The surface that this nanobody covered was a mostly helical patch on a sulfurtransferase from Oceanospirillaceae, with hydrophobic side chains lying beside serines and charged residues. All structures and binding effects described here were computed, and none was measured.

Target sequence: MAKHDKTMTKAITLEVDNDGFLLNHFNWNEDIAQQLAENEGIDLTQNHWQLIHLIRQFYQEFDISPAMRPLTKYIKLHLGPEQASSIYLMQLFPQSPAKYLAKIAGLPRPENCL

Starting nanobody: QLQLVESGGGLVQAGGSLRLSCTASGSAVVWGWFRQGPGKEREFVAVIFGKGGTTYYVDSVKGRFTISRDNAKNTLYLQMNSLKSEDTAVYYCAAEKYLDSDDVYWGKGTRVTVSS

Folding the sequences together gives this model.
């Protein structure tokens, strides 16, 4: 189990691992999500929140954070094909959509993440 | 497999304009432009969907850049106006052949340098 680094400022207000993932995902709320997103330089919009809540629903159903393929299929099923586009998701969550979405949603790191 | 080739990059003075092109070896349903500035991570610039032509832009380029496509030529464009030094980057074309695919095809990039 990774130990939380007790250094300054915003890291002190959250119990996260060295990669910024929340250590206890049951302590998550929307204020914590805002702070996690701020630490990554992401301004959360309604489109971000829609995806954050959807991935938490996925986690409640399957007990695992989705990798990219299961994520895009779940998004297509629940939101539609345009929202499931990898290019669209990179607009919202730069570089690694599955990784950053899980991080901000307070979920464990996806296995074999992008 | 989709092959993408960008062109139109170059050196331009601040306030100037450039038009980038990206020619694909086949059709795609989502097209995008990304860029990577010196010492920075690659960032999203613009996307256009084939269905309905819906577009999205990063805030820093709204009102200055226009993404468009010519489906008959399998060609994507980026019209860049009112260029700033901050727009200096290698610009990459990106495409998806199918929606909900995690396969994104990338070009090799074209360099844009904006001098002040």
């Amino acid at each position: 189990m990774a130990k939380h680094d007790k250094t300054m400022t915003k890291a002190i207000t959250l119990e996260v691992d060295n990669d910024g993932f929340l250590l206890n995902h049951f302590n998550w709320n929307e204020d914590i999500a805002q702070q996690l997103a701020e630490n990554e330089g992401i301004d959360l919009t309604q489109n971000h929140w829609q995806l954050i809540h959807l991935i938490r629903q996925f986690y409640q159903e399957f007990d695992i954070s989705p990798a990219m393929r299961p994520l895009t299929k779940y998004i297509k099923l629940h939101l539609g094909p345009e929202q499931a586009s990898s290019i669209y998701l990179m607009q919202l969550f730069p570089q690694s959509p599955a990784k950053y979405l899980a991080k901000i949603a307070g979920l464990p790191r996806p296995e074999n993440c992008l | 497999q989709l092959q993408l080739v960008e062109s139109g990059g170059g050196l331009v003075q601040a306030g100037g304009s450039l038009r980038l092109s990206c020619t694909a070896s086949g059709s795609a349903v989502v097209w995008g432009w990304f860029r990577q500035g010196p010492g920075k991570e690659r960032e999203f610039v613009a996307v256009i969907f084939g269905k309905g032509g819906t577009t999205y832009y990063v805030d820093s380029v709204k009102g200055r850049f226009t993404i468009s496509r010519d489906n008959a030529k399998n060609t994507l464009y980026l019209q860049m106006n009112s260029l700033k030094s901050e727009d200096t980057a290698v610009y990459y074309c990106a495409a998806e052949k199918y929606l909900d695919s995690d396969d994104v095809y990338w070009g090799k990039g074209t360099r844009v340098t904006v001098s002040s």

Residues are numbered sequentially along each chain, not by an antibody scheme. In the starting model, binder residues Val30, Phe34, Val47, Ala94 and Val104 gathered around target Ile87, while binder Phe34 and Trp106 lay against target Met90. Binder Phe44, Phe49 and Tyr56 covered the area around target Tyr88 and Gln91, and binder residues from Glu96 to Asp102 supplied polar contacts. Each step changed the template, meaning the best design so far, and was compared with it.

The effect of Glu96Asn on predicted binding was severely detrimental. Binder Glu96 had hydrogen-bonded to target Ser85 and to the backbone of target Ser86 and Ile87, whereas the variant could not be placed reliably. Asparagine is shorter and uncharged, so it probably could not reproduce that network.

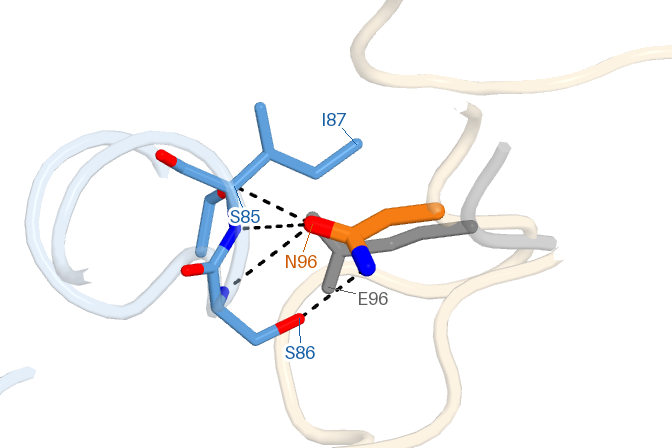
Glu96Asn is shown with the old side chain in gray, the new one in orange, and target Ser85, Ser86 and Ile87 in blue. These views use one predicted model apiece and draw its polar contacts as dashes; some don't hold up in repeat predictions, and the text doesn't count them.

The modelled grip of the Phe49Gly variant on the target loosened. Binder Phe49 had rested against target Glu82, Ser85 and Tyr88, and with glycine the binding mode became uncertain. Removing the side chain presumably left that surface uncovered.

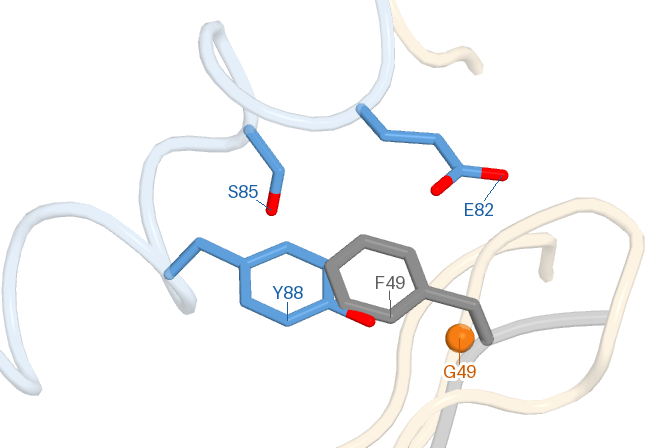
Phe49Gly is shown with target Glu82, Ser85 and Tyr88.

The takeaway for Ala95Ser was that predicted binding held steady. Both side chains only grazed target Ile87, so the added hydroxyl found no evident partner on the target. Binder Phe49 lost its contact with target Tyr88 at no clear cost, and the template kept alanine.

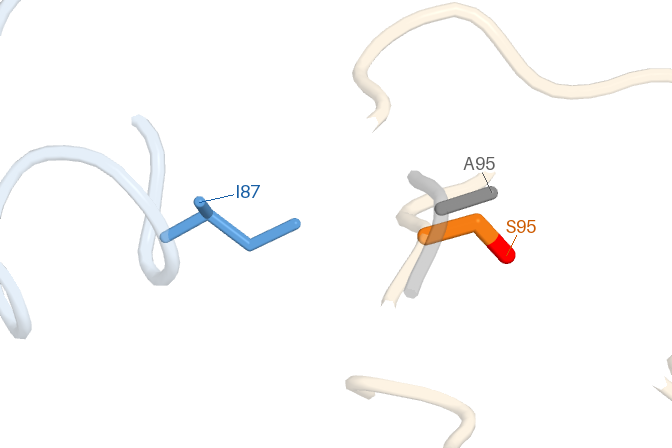
Ala95Ser appears beside target Ile87.

After Phe49Val, the predicted affinity for the target was far lower. The ring's contacts with target Glu82, Ser85 and Tyr88 gave way to an unsettled pose. Valine is hydrophobic too, but it is short and branches next to the backbone, which probably made it a poor substitute for a flat ring.

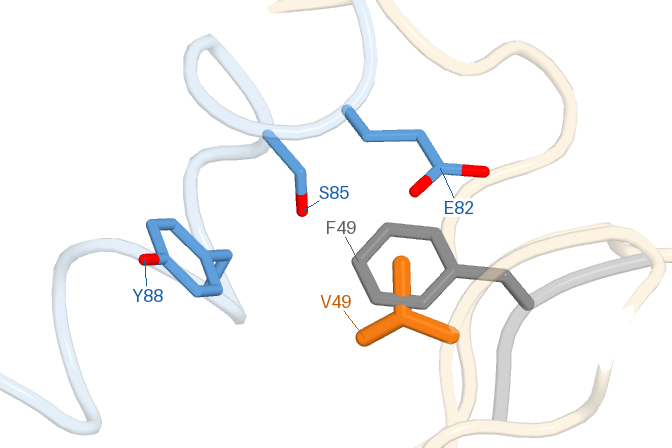
Phe49Val appears with target Glu82, Ser85 and Tyr88.

The Phe49Leu variant showed a loss of predicted affinity. Leucine reaches farther than valine and cost less, yet it also yielded no dependable arrangement against target Glu82, Ser85 and Tyr88. This suggested that shape mattered here beyond hydrophobicity alone.

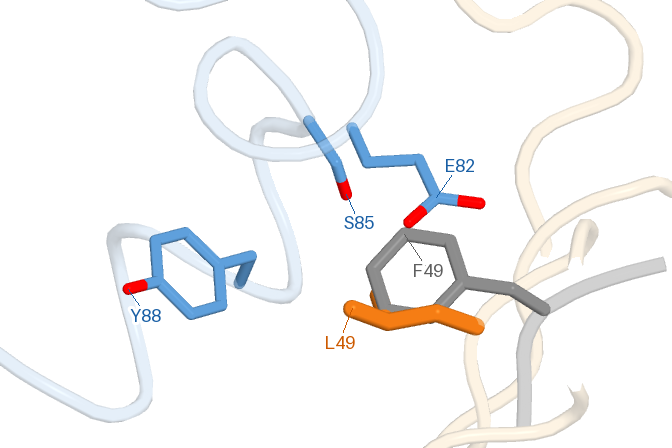
Target Glu82, Ser85 and Tyr88 are drawn around Phe49Leu.

Phe49Glu had a strongly detrimental effect on computed binding. The model no longer settled on a pose, so the new contacts were unknown. A plausible explanation was that the change both removed the ring and put a negative charge near target Glu82, which would repel it.

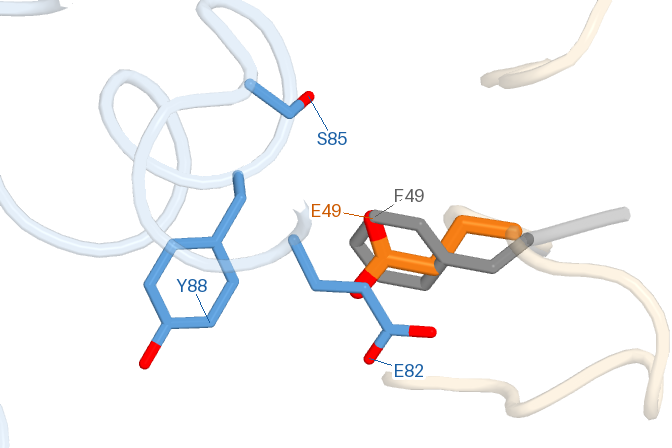
The Phe49Glu variant is laid onto the earlier design's pose, with target Glu82, Ser85 and Tyr88.

The predicted grip of the Ser101Ala variant neither tightened nor loosened appreciably. Binder Ser101 had made a backbone hydrogen bond to target Ser86, which alanine merely brushed. That bond appeared dispensable, but the change offered no advantage and was not kept.

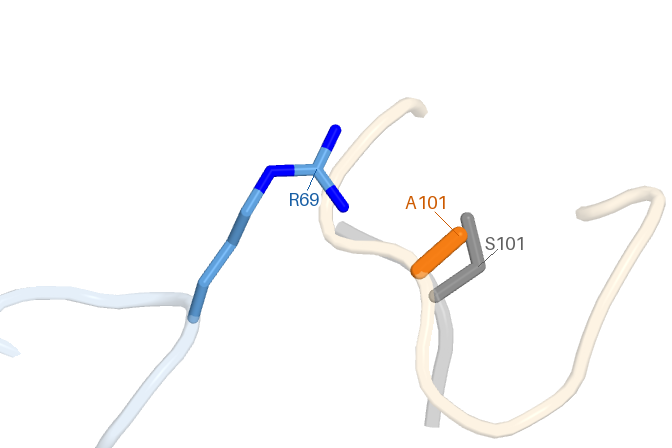
Ser101Ala is shown near target Arg69.

For Ser101Glu, the takeaway was that modelled binding stayed about level. The backbone hydrogen bond to target Ser86 disappeared, and glutamate made no lasting contact in its place. A charge without a partner seemed to add little, and the template remained the starting design.

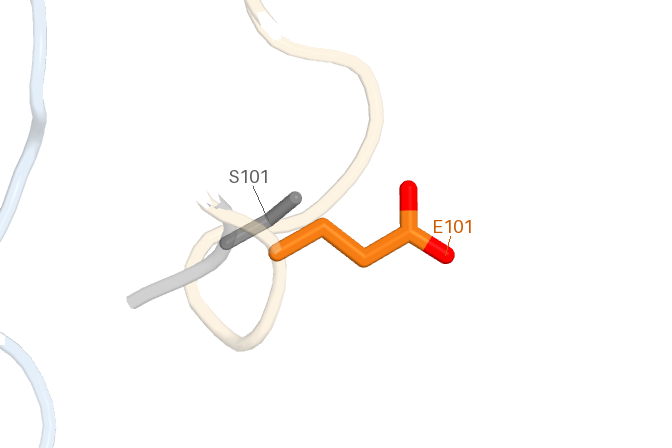
Ser101Glu is shown with no target residue close enough to draw.

After Asp100Gln, the expected affinity was much lower. Binder Asp100 had leaned on target Lys76 and formed a salt bridge with it, while its backbone hydrogen-bonded to target Thr72. The variant had no trustworthy pose. Neutral glutamine cannot form a salt bridge, so the lost charge was a likely cause, although its extra length may also have mattered.

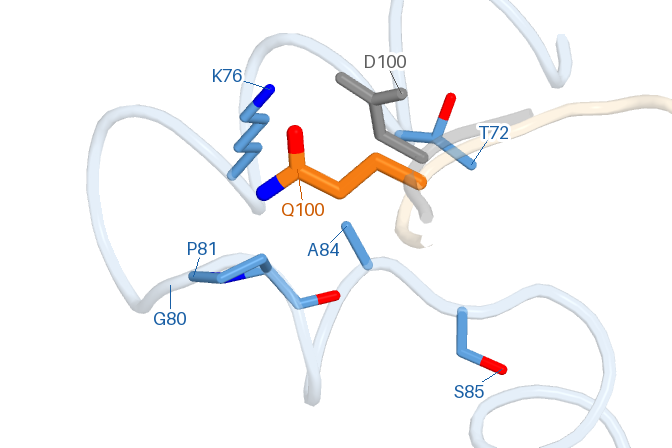
The Asp100Gln variant is laid onto the earlier design's pose, with target Thr72, Lys76, Gly80, Pro81, Ala84 and Ser85.

The Phe49His variant came out near parity with the template in predicted affinity. Histidine kept the contact with target Glu82 but not those with Ser85 and Tyr88, and binder Asp102 lost touch with target Met68. A compact, flat ring apparently served where aliphatic side chains had not. With nothing gained, phenylalanine stayed.

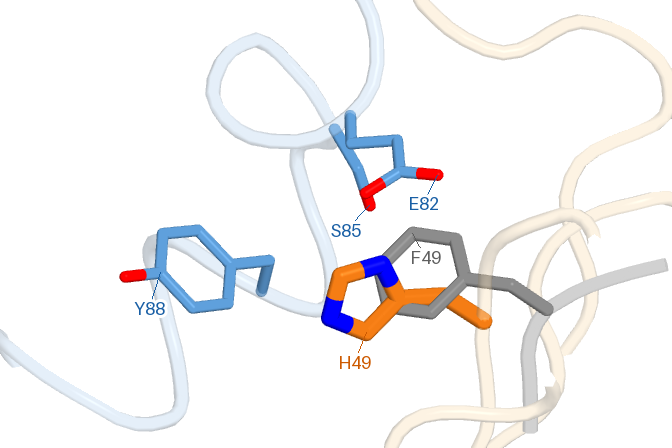
Phe49His is drawn with target Glu82, Ser85 and Tyr88.

The effect of Lys51Ser on predicted binding was favorable. Neither residue touched the target consistently, but elsewhere binder Asp100 gained a salt bridge with target Lys73. Removing a positive charge may have eased the approach to the target's lysines, though the local contacts did not explain the gain. This variant became the template.

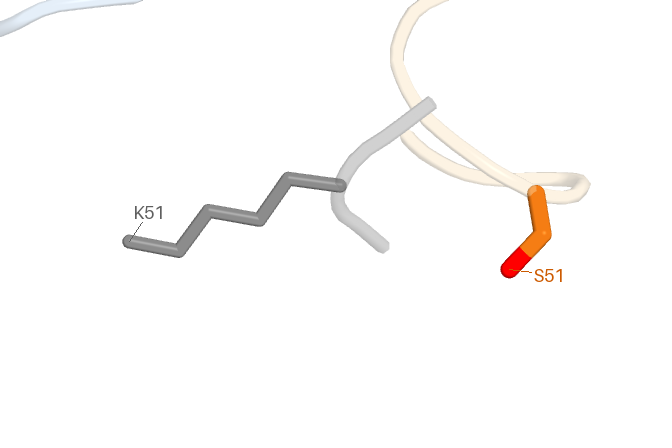
Lys51Ser is shown with the old binder laid onto the new pose and no target residue near enough to draw.

When Glu96Asn was tried on this template, the modelled grip loosened sharply. The hydrogen bonds to target Ser85 and the backbone of Ser86 and Ile87 again gave way to an unreliable pose. The benefit of binder Ser51 evidently could not offset the loss of this glutamate.

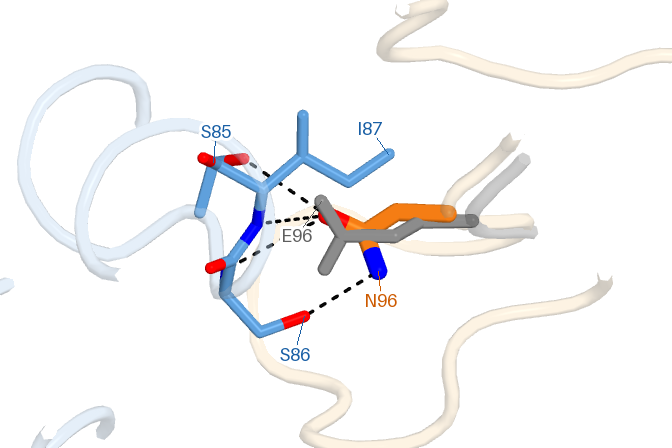
Glu96Asn appears with target Ser85, Ser86 and Ile87.

The takeaway for Gly52Ser was that predicted binding improved. Glycine had made no stable contact, whereas serine hydrogen-bonded to target Glu82. A small hydroxyl group suits a carboxylate, and serine may also have steadied the binder's loop. The change joined Lys51Ser in the template.

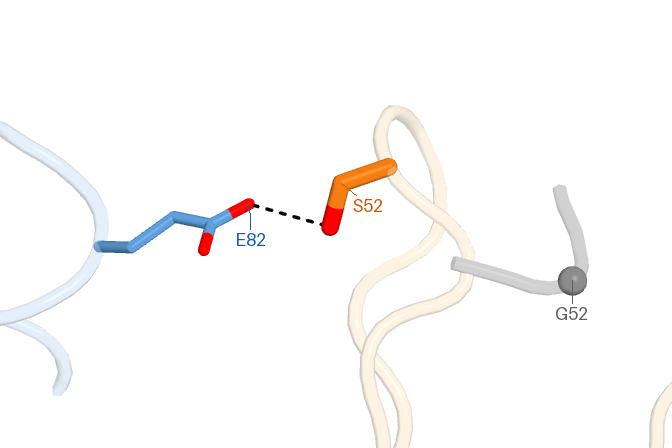
Gly52Ser is shown with target Glu82, the old binder laid onto the new pose.

After Ala94Val, the computed affinity was lower. In this template alanine only skimmed target Ile87, and valine pressed against it, but binder Phe34 and Val104 lost their own contacts with that residue. The added bulk probably crowded its neighbors away, showing how a local gain can cost more elsewhere.

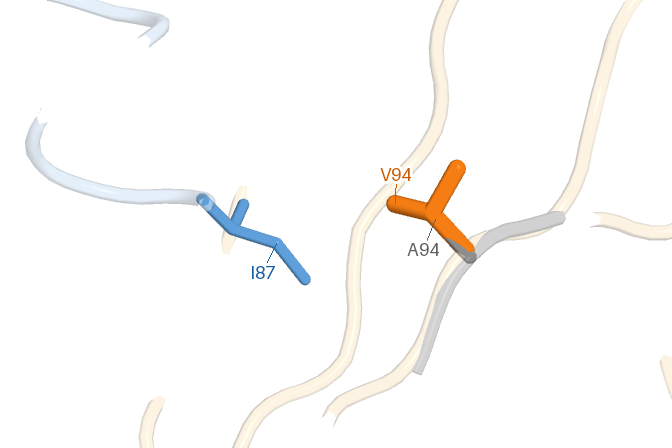
Ala94Val is drawn beside target Ile87.

The Phe49Tyr variant showed a large loss of predicted affinity. Tyrosine still lay against target Glu82 and Ser85 but no longer against Tyr88. That alone did not explain the drop, since histidine had given up the same contact harmlessly on an earlier template. The hydroxyl at the ring's tip may have lacked room or a partner.

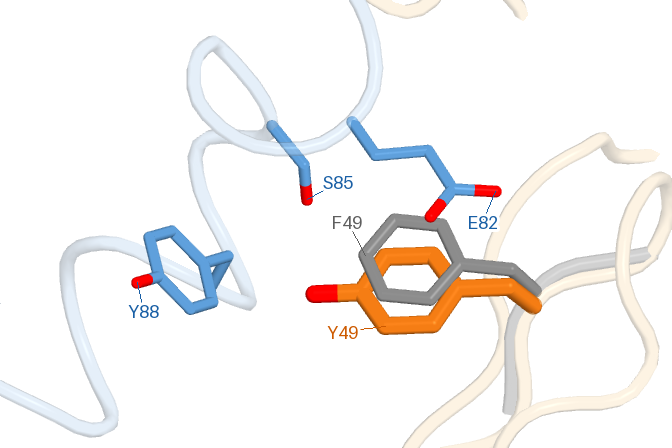
Phe49Tyr is shown among target Glu82, Ser85 and Tyr88.

The effect of Glu96Gln on modelled binding was detrimental. Glutamine preserved the hydrogen bonds to target Ser85 and the backbone of Ser86 and Ile87, but it fitted less closely against Ser85, and binder Asp100 lost its salt bridge with target Lys73. Matching glutamate's length seemed to preserve the pose, while a neutral amide probably accepted weaker hydrogen bonds than a carboxylate.

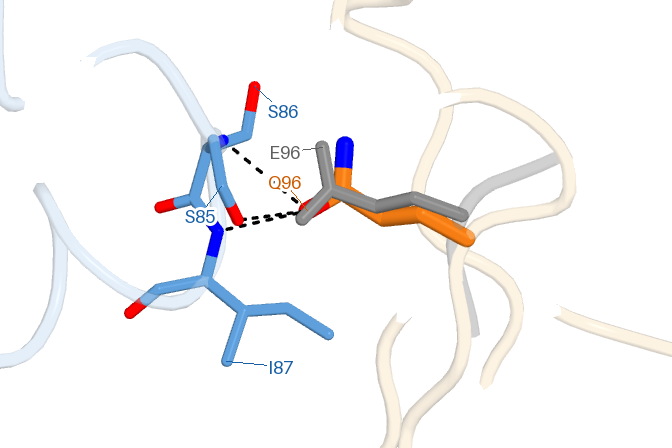
Glu96Gln is drawn with target Ser85, Ser86 and Ile87.

The predicted grip of the Glu96Ala variant loosened greatly. A methyl group cannot make glutamate's hydrogen bonds to target Ser85, Ser86 and Ile87, and no convincing pose emerged. Together with asparagine and glutamine, alanine suggested that this position depended on both reach and charge.

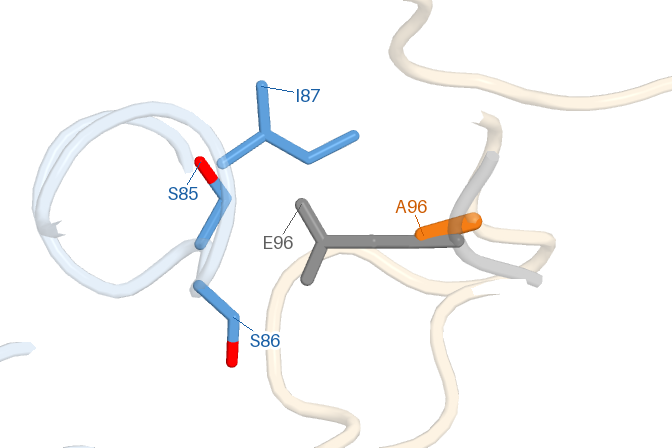
Target Ser85, Ser86 and Ile87 are shown around Glu96Ala.

For Ser101Leu, the takeaway was that computed binding improved. The backbone hydrogen bond at this position moved from target Ser86 to target Arg69. Binder Leu99 gained contact with target Ser85, and binder Asp102 traded its salt bridge with target Arg69 for a hydrogen bond to target Ser86. Leucine thus seemed to reseat the loop in a way alanine and glutamate had not on the starting design, and it was kept.

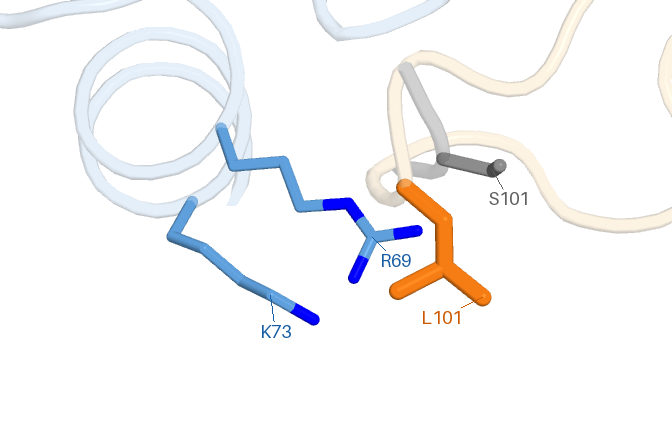
Ser101Leu appears with target Arg69 and Lys73.

The best design overall carried Lys51Ser, Gly52Ser and Ser101Leu. It was predicted to bind far better than the starting nanobody, and its interface was modelled with confidence.

Final nanobody: QLQLVESGGGLVQAGGSLRLSCTASGSAVVWGWFRQGPGKEREFVAVIFGSSGTTYYVDSVKGRFTISRDNAKNTLYLQMNSLKSEDTAVYYCAAEKYLDLDDVYWGKGTRVTVSS

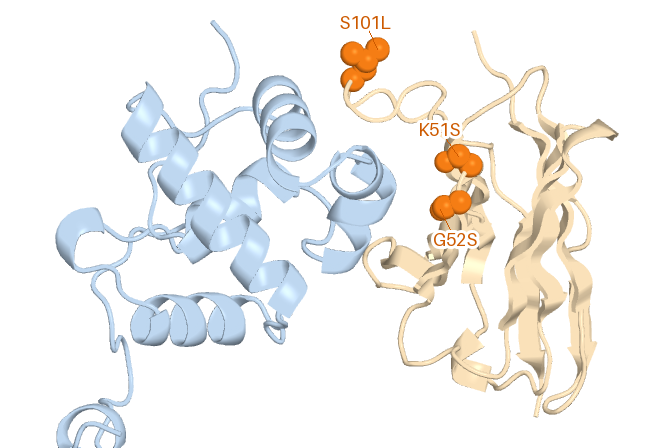
The whole final complex is shown with the target in pale blue, the binder in pale orange, and the side chains that differ from the start as orange spheres.

For this target, the predictions favored a binder anchored by Glu96, Asp100 and Phe49. Binder position 96 called for a carboxylate long enough to reach target Ser85 and the backbone of Ser86 and Ile87. Position 100 did better with aspartate, facing target Lys73 and Lys76, than with glutamine. Position 49 preferred a flat ring without a hydroxyl, with histidine the only tested substitute that matched phenylalanine. Hydrophobic binder side chains covered target Ile87 and Met90, and within that cluster a small residue suited position 94.

Around these anchors, the predictions favored serine over lysine at binder position 51, a serine at 52 to hydrogen-bond with target Glu82, and leucine at 101. They argued against shortening or neutralizing binder Glu96, giving up the charge of Asp100, crowding position 94, or replacing Phe49 with glycine, an aliphatic side chain, glutamate or tyrosine.